The target is an HK97 gp10 family phage protein.

Target sequence: MDTEGEFAPATAAAARERYAALGSTAQVVVREVAKAMAMDADEYDRRVTNGVIETARDALFASLLEVRVGSRTEYESWLAEEGYDETAVEEVGSEHVGNVVWHAAPTGAVVAATFQDERRAAVGTLRRQAFGRVYRDLVAGSGDDDEADADGGDDADSGPDER

Starting minibinder: MELEEILEILEELADFVIDTKPKDPESQYSLVVFLMEFFKKILKKLPDKLSKKEKERIKSYYNRISSEFSDEYPSYFKEILNN

Co-folded model of the target and the binder:
């Protein structure tokens, strides 16, 4: 049984804190991609929306998640040792497939998927699934409500010269 | 930033929008357009700087995003795929 990634938050608050901390990194990453492709200021303003930056933040968060990889026997033994029952598990794929990737969320849920040979792709897909099924709702309250209150705060001060 | 790093970031965003569709339709559309226009731009402006494998990867993502989202955004995909 192998473990990949470094982030296994014990609480929803820990997840929200890490997600909040990724905001500036997400902006930098998207800006660097746009600059590397010589995107001019007009094209940047049209293409690099808040939705693009927020999705980059989601992807950075998901990429940090700790994922366990093992055989079905190792996975089932791990569930039993940790005290998870079937109601806590969301598993995708065929029980006939011998390899499993999984993530234990702070909600008490386990998100799992089976894979045949493509471990790297399976880990990435599981992290994205864990984000969509568990973390999206956990982290949304940390940012979206505050952003709505600050609707008039992003006037011309940000300036096009940031590029 | 090297071209491979740029492609890895774009591919991660593409994987994300395909696998974990944003709930907000405006955010989803923005990202789809961003990715499609960027992949198109790379293929048009940098063909000599791309390996055969890199071109196939980009085309694969271009087709996957189109397959996943063309029914939701038919006007956009009609225009960009006919260009």
């Amino acid at each position: 049984m192998d473990t990949e990634g470094e982030f296994a938050p014990a609480t929803a608050a820990a997840a929200r804190e890490r997600y909040a901390a990724l905001g500036s990194t997400a902006q930098v990453v998207v800006r660097e991609v746009a600059k590397a492709m010589a995107m001019d200021a007009d094209e940047y303003d049209r293409r690099v929306t808040n939705g693009v930056i927020e999705t980059a933040r989601d992807a950075l968060f998901a990429s940090l998640l700790e994922v366990r990889v093992g055989s079905r026997t190792e996975y089932e033994s791990w569930l039993a040792e940790e005290g998870y029952d079937e109601t806590a598990v969301e598993e995708v794929g065929s029980e006939h497939v011998g390899n499993v990737v999984w993530h234990a969320a702070p909600t008490g849920a386990v998100v799992a998927a089976t894979f045949q040979d493509e471990r790297r792709a399976a880990v990435g897909t599981l992290r994205r699934q864990a984000f969509g099924r568990v973390y999206r709702d956990l982290v949304a309250g940390s940012g979206d409500d505050d952003e709505a209150d600050a609707d008039g705060g992003d006037d011309a001060d940000s300036g096009p010269d940031e590029r | 930033m090297e071209l491979e790093e740029i492609l890895e970031i774009l591919e991660e965003l593409a994987d994300f929008v395909i696998d974990t569709k944003p709930k907000d339709p405006e955010s989803q559309y923005s990202l789809v357009v961003f990715l499609m226009e960027f992949f198109k731009k790379i293929l048009k402006k940098l063909p000599d700087k791309l390996s055969k494998k890199e071109k196939e990867r980009i085309k694969s993502y271009y087709n996957r995003i189109s397959s996943e989202f063309s029914d939701e955004y038919p006007s956009y995909f009609k225009e960009i795929l006919n260009n």

All structures and binding effects described here are computer predictions, with none measured in the laboratory.

## Position 21

What does K21R do to the starting binder?

It is predicted to be tolerated, with essentially no change in rank. Binder K21, in the loop after the first helix, hydrogen-bonds to target R136 through its backbone, and R21 does the same. Exchanging one long, positive side chain for another probably matters little to a main-chain contact. The starting design remains the parent sequence, against which the next mutant is judged.

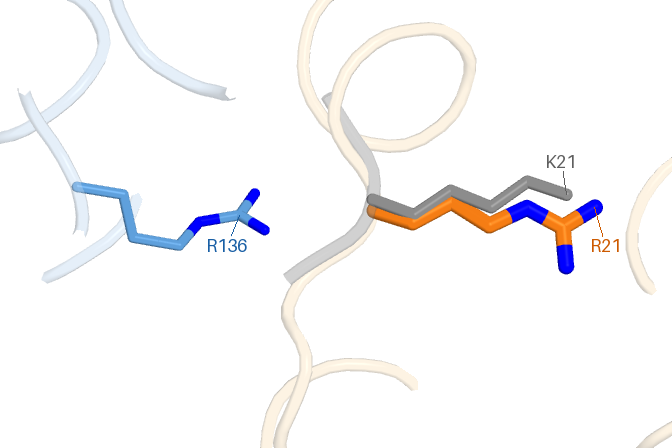
K21R beside target R136, with the old side chain in gray, the new one in orange and the target in blue. Throughout, dashed lines are the polar contacts of just the one model drawn; the description keeps to bonds found in a majority of the models.

## Position 15

How does D15P in the first helix fare?

Computed binding goes down sharply. Binder D15 forms a salt bridge with target R128, whereas proline touches that arginine without pairing with its charge. The pose shifts, and the binder loop loses its K21 hydrogen bond to target R136 and its K23 salt bridge to target D137. Proline also lacks the backbone NH needed within a helix, so distortion may add to the cost. D15 stays.

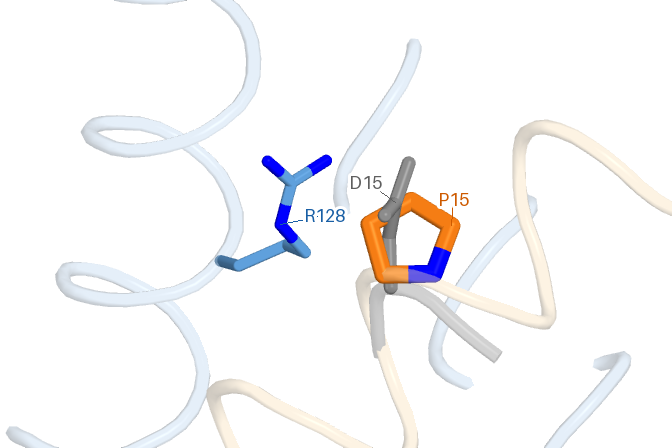
D15P next to target R128.

## Position 12

What happens with E12A?

This mutant is predicted to bind more weakly and is dropped. Binder E12, in the first helix, also makes a salt bridge to target R128, while alanine has no lasting contact with the target. The links from binder K21 to target R136 and binder K23 to target D137 disappear too. Alanine suits helices, so the missing charge and reach are likelier causes than a damaged fold.

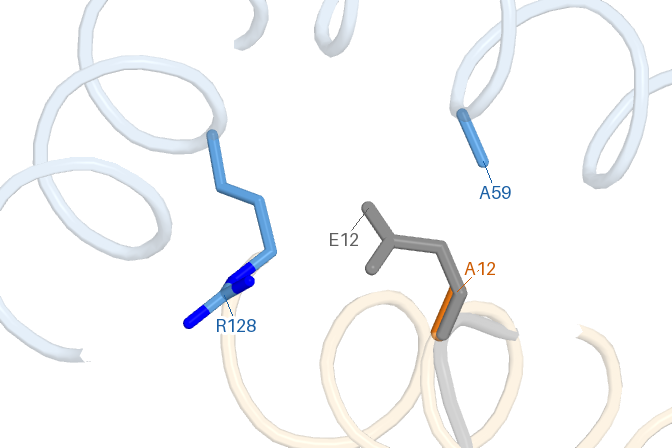
E12A with target A59 and R128.

## Positions 16 and 23

What is the effect of combining F16A and K23P?

The pair is predicted to be severely damaging, and the mutant cannot be placed reliably on the target. In the parent sequence, F16 on the first helix nestles among target T55, D58, A59, A62, R128 and F131. Binder K23, in the loop, lies against target R136 and pairs with D137. Alanine would leave much of the ring's space empty, while proline would remove a charge and restrict the loop. Either could be responsible, and neither is kept.

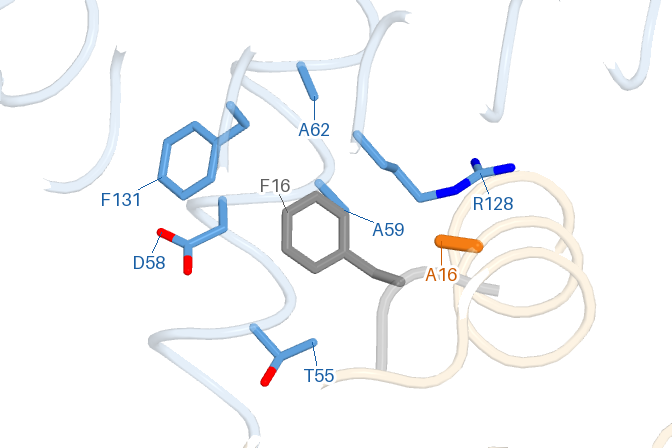
F16A among target T55, D58, A59, A62, R128 and F131.

## Positions 1 and 21

How do M1L and K21M compare with the parent sequence?

Together they rank worse and are set aside. The binder's N-terminal M1 touches target E32 and V33, but leucine reaches only E32. Binder M21 retains the backbone bond to target R136 and adds contact with F131. Nearby, however, binder T20 loses its bond to R136, and binder K23 gives up its salt bridge to target D137 and sits close to the like charge of R136. A disturbed loop may outweigh the new nonpolar contact, though the substitutions cannot be judged separately.

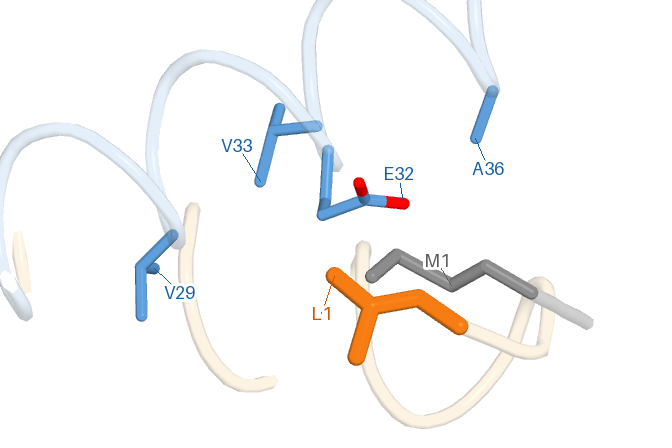
M1L near target V29, E32, V33 and A36.

## Position 42

What does I42P do in the second helix?

Computed binding goes down. Both isoleucine and proline at this binder position touch target M37, so the contacts do not explain the drop. Proline may strain the helix that presents several side chains to the target. The parent sequence keeps I42.

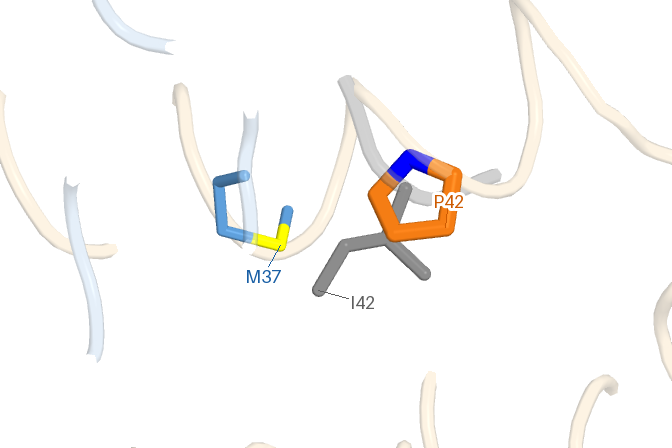
I42P beside target M37.

## Positions 1 and 21 again

And if the substitutions here are M1V and K21D?

The mutant ranks far worse, and its position on the target becomes uncertain. Valine is shorter than binder M1, which reaches target E32 and V33. Aspartate reverses the charge at binder position 21, whose backbone bonds to target R136, and might change the loop's shape or electrostatics. With no dependable complex to inspect, these remain possibilities. Both substitutions are discarded.

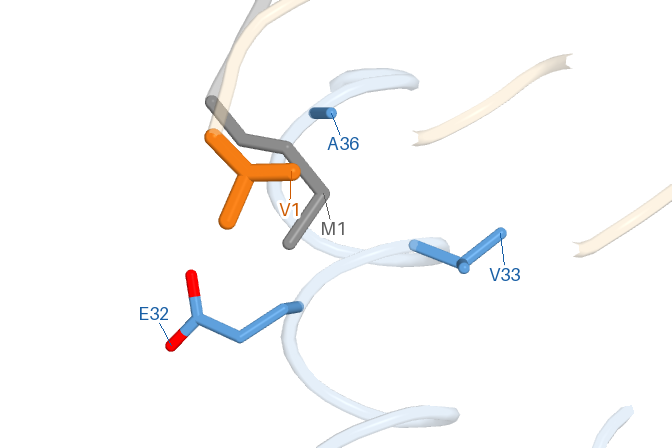
M1V with target E32, V33 and A36.

## Positions 16 and 20

What comes of pairing F16H with T20N?

The pair is predicted to be advantageous. Binder H16 keeps a flat ring against target T55, D58, A59, R128 and F131, giving up the contact with A62. In the loop, binder N20 preserves threonine's hydrogen bond to the backbone of target R128 and its own backbone bond to R136.

A more polar ring may suit a site bordered by charged residues, or asparagine may fit the loop better. The contacts do not settle this, especially as binder E12 loses its salt bridge to target R128 and binder K23 lies near the positive charge of target R136. Both substitutions enter the parent sequence.

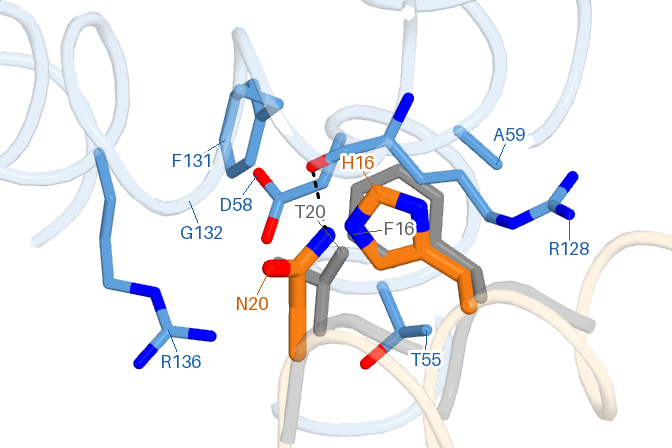
F16H and T20N with target T55, D58, A59, R128, F131, G132 and R136.

## Position 31

How does the updated parent sequence respond to L31I?

Computed binding goes up, and I31 is carried forward. Either side chain, projecting from the binder's second helix, rests against target V52 and T55. Isoleucine branches closer to the backbone and may fit this largely nonpolar surface better. Binder F34 gains contact with target V30, while binder H16 loses target T55 and R128, and binder F38 loses target V33. The benefit therefore seems to lie in how the surfaces fit, since the interface gives up contacts as well as adding them.

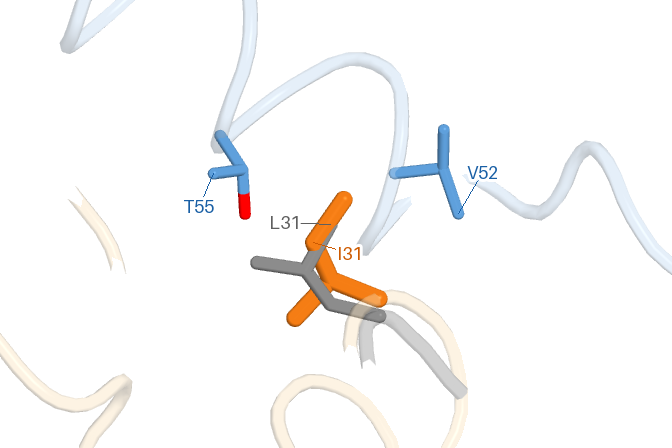
L31I against target V52 and T55.

## Positions 23 and 37

What follows from K23R together with E37A?

Computed binding holds about level. In the current parent sequence, binder K23 lies against target R136 without a salt bridge to D137. Arginine makes that bridge but remains close to the like charge of R136. On the second helix, binder E37 leans against target R47, which alanine only grazes. A gain and a loss could be cancelling, or both could be unimportant. Neither substitution is adopted.

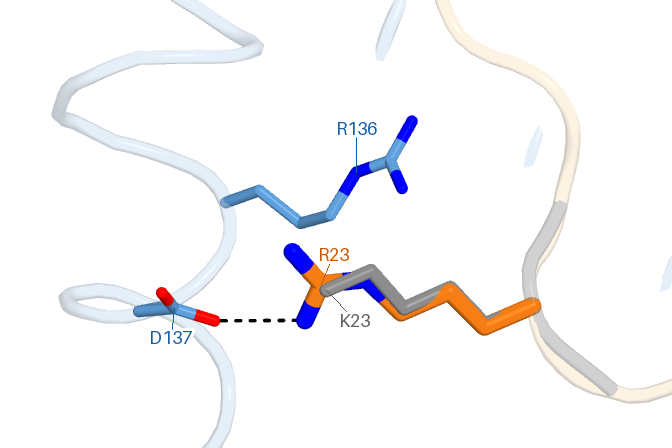
K23R near target R136 and D137, with the old binder superimposed on the new pose.

## Position 23

What does K23R do by itself?

It ranks about the same as the parent sequence, so K23 stays. Binder R23 again pairs with target D137 while lying beside R136, and attraction to one may be offset by repulsion from the other. The result also suggests that E37A costs little in the preceding mutant, as there is no clear arginine benefit for it to cancel.

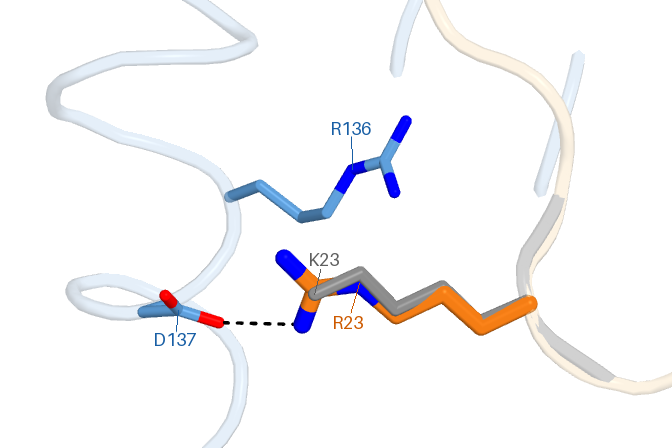
K23R with target R136 and D137.

## Positions 23 and 38

How does K23R fare alongside F38M?

This combination is predicted to be tolerated, without an advantage that would change the parent sequence. Binder R23 again bridges to target D137. On the second helix, M38 takes over phenylalanine's contacts with target M37 and M39, suggesting that a flexible nonpolar chain can stand in for the ring. Binder F34 trades target V30 for M39, and binder K41 forms a salt bridge with target E43, with no clear net effect.

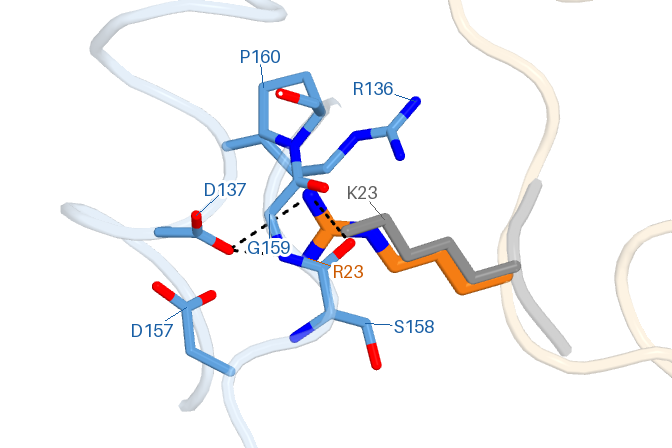
K23R with target R136, D137 and the stretch from D157 to P160.

## Positions 20 and 41

What is the result of N20I with K41N?

The mutant is predicted to bind more weakly and is not retained. Binder I20 touches target R128 and G132, but asparagine's hydrogen bonds to R128 and R136 are gone. On the second helix, binder K41 lies along target M37 and hydrogen-bonds to its backbone, whereas the shorter asparagine hardly reaches it. Binder I6 and L10 gain contact with target V33 as binder M1 loses it. The missing hydrogen bonds plausibly explain the decline, but either site could dominate.

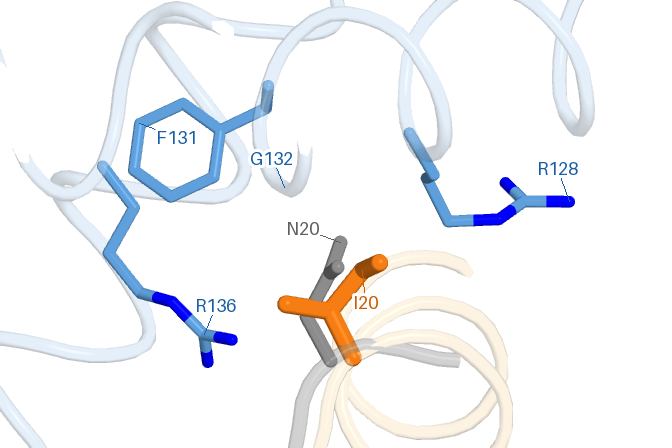
N20I among target R128, F131, G132 and R136.

## Positions 21 and 37

What changes with K21P and E37H?

Computed binding changes little, and the parent sequence stands. Binder P21 maintains the backbone bond to target R136. Binder H37 lies against target R47, as glutamate does, and adds hydrogen bonds to target E43 and R47, while binder L10 picks up target V33. Polar contacts must compete with water, which may be why the new bonds bring no evident reward.

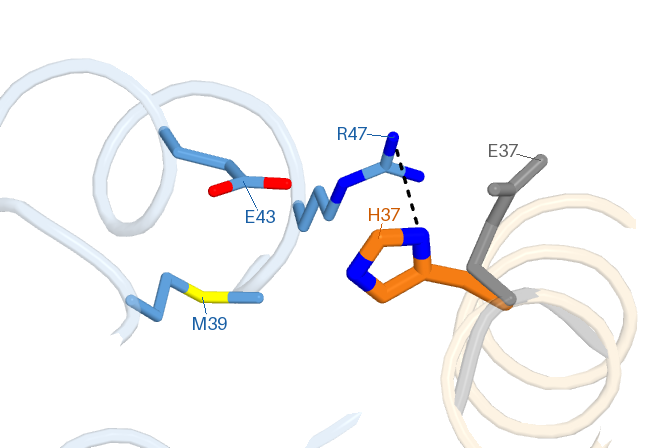
E37H with target M39, E43 and R47.

## Position 21 alone

What is the effect of K21P on its own?

It is predicted to be neutral and is not taken forward. The binder's backbone bond to target R136 persists, and binder L10 again touches target V33. Proline can still accept a hydrogen bond through its carbonyl, and this loop apparently accommodates its ring. Positive charge at position 21 thus looks dispensable here, so its removal alone is a doubtful explanation for the earlier mutants containing K21M or K21D.

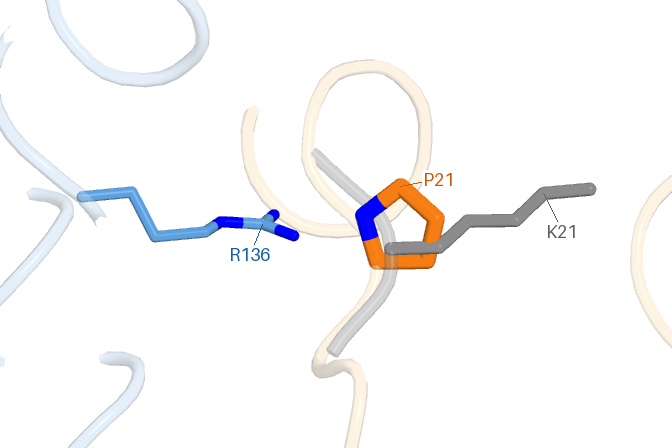
K21P beside target R136.

## Position 75

What about S75A in the fourth helix?

The rank is essentially unchanged. Neither serine nor alanine at this binder position makes a persistent contact with the target, so removing the hydroxyl probably has little bearing on the interface. S75 is retained.

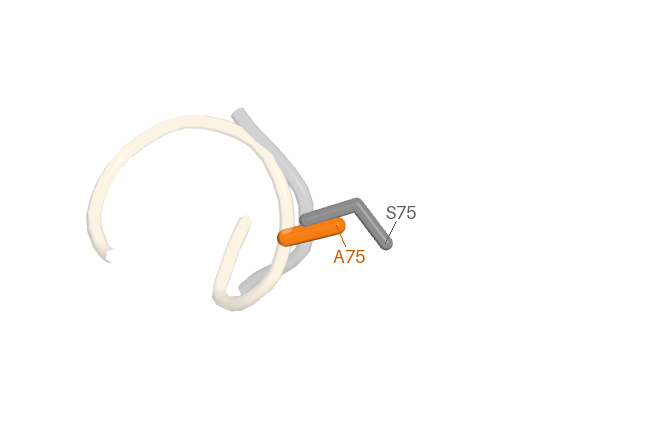
S75A, with no target residue near enough to be drawn.

## Position 42 again

How does I42L fare?

It is predicted to bind about as tightly as the parent sequence, which keeps I42. Leucine preserves the contact with target M37, and binder F38 regains target V33. Since leucine serves where proline ranks worse, this position seems to favor a nonpolar side chain compatible with a helix, with some freedom in its branching.

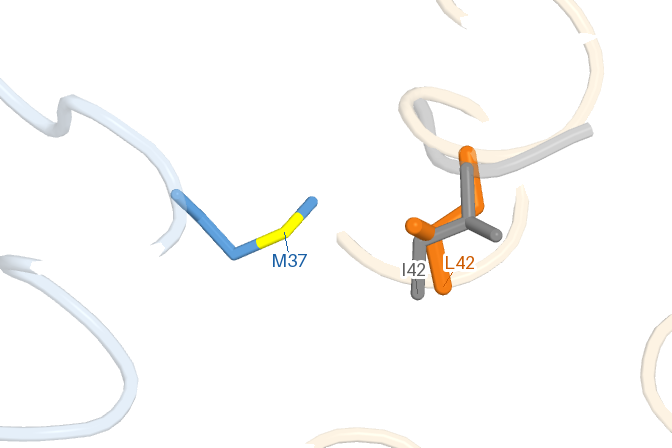
I42L against target M37.

## The resulting binder

The best design carries F16H, T20N and L31I. It is predicted to bind much more tightly than the starting binder, with a confidently modelled interface.

Final sequence: MELEEILEILEELADHVIDNKPKDPESQYSIVVFLMEFFKKILKKLPDKLSKKEKERIKSYYNRISSEFSDEYPSYFKEILNN

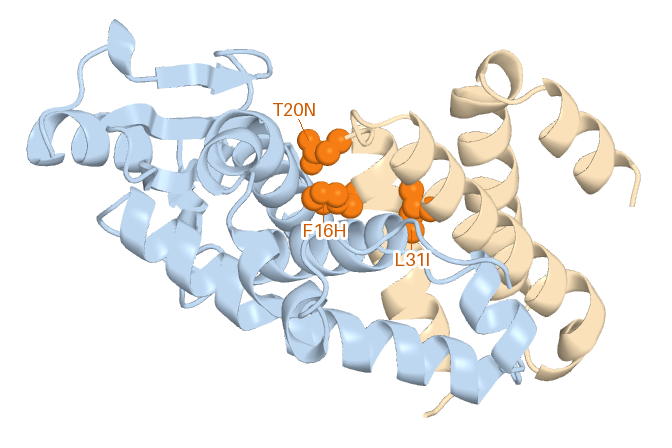
The final complex, with the target in pale blue, the binder in pale orange and side chains that differ from the start as orange spheres.

The predictions favor a binder whose first two helices lay nonpolar side chains along the target. Binder M1, I6, I9, F38 and I42 cover the region from target V29 to M39, while binder L13, I31 and F34 meet the surface around target V52, T55 and A56. Isoleucine is preferred to leucine at position 31, whereas position 38 accepts methionine and position 42 accepts leucine.

Around target R128, the favored arrangement includes acidic binder residues at 12, 15 and 19, although only D19 retains a salt bridge in the final model and it is never varied. Position 16 appears to suit a ring and position 20 a small hydrogen-bonding side chain, with histidine and asparagine ranking best as a pair. Long binder K41 also hydrogen-bonds to the backbone of target M37, though its contribution is not isolated.

The predictions argue against proline at helical positions 15 and 42, alanine at 12, and the paired changes tried at 1 and 21, 16 and 23, and 20 and 41. Position 21 itself accepts arginine or proline with its backbone bond intact, while extra polar contacts from positions 23 and 37 bring no clear gain in computed binding.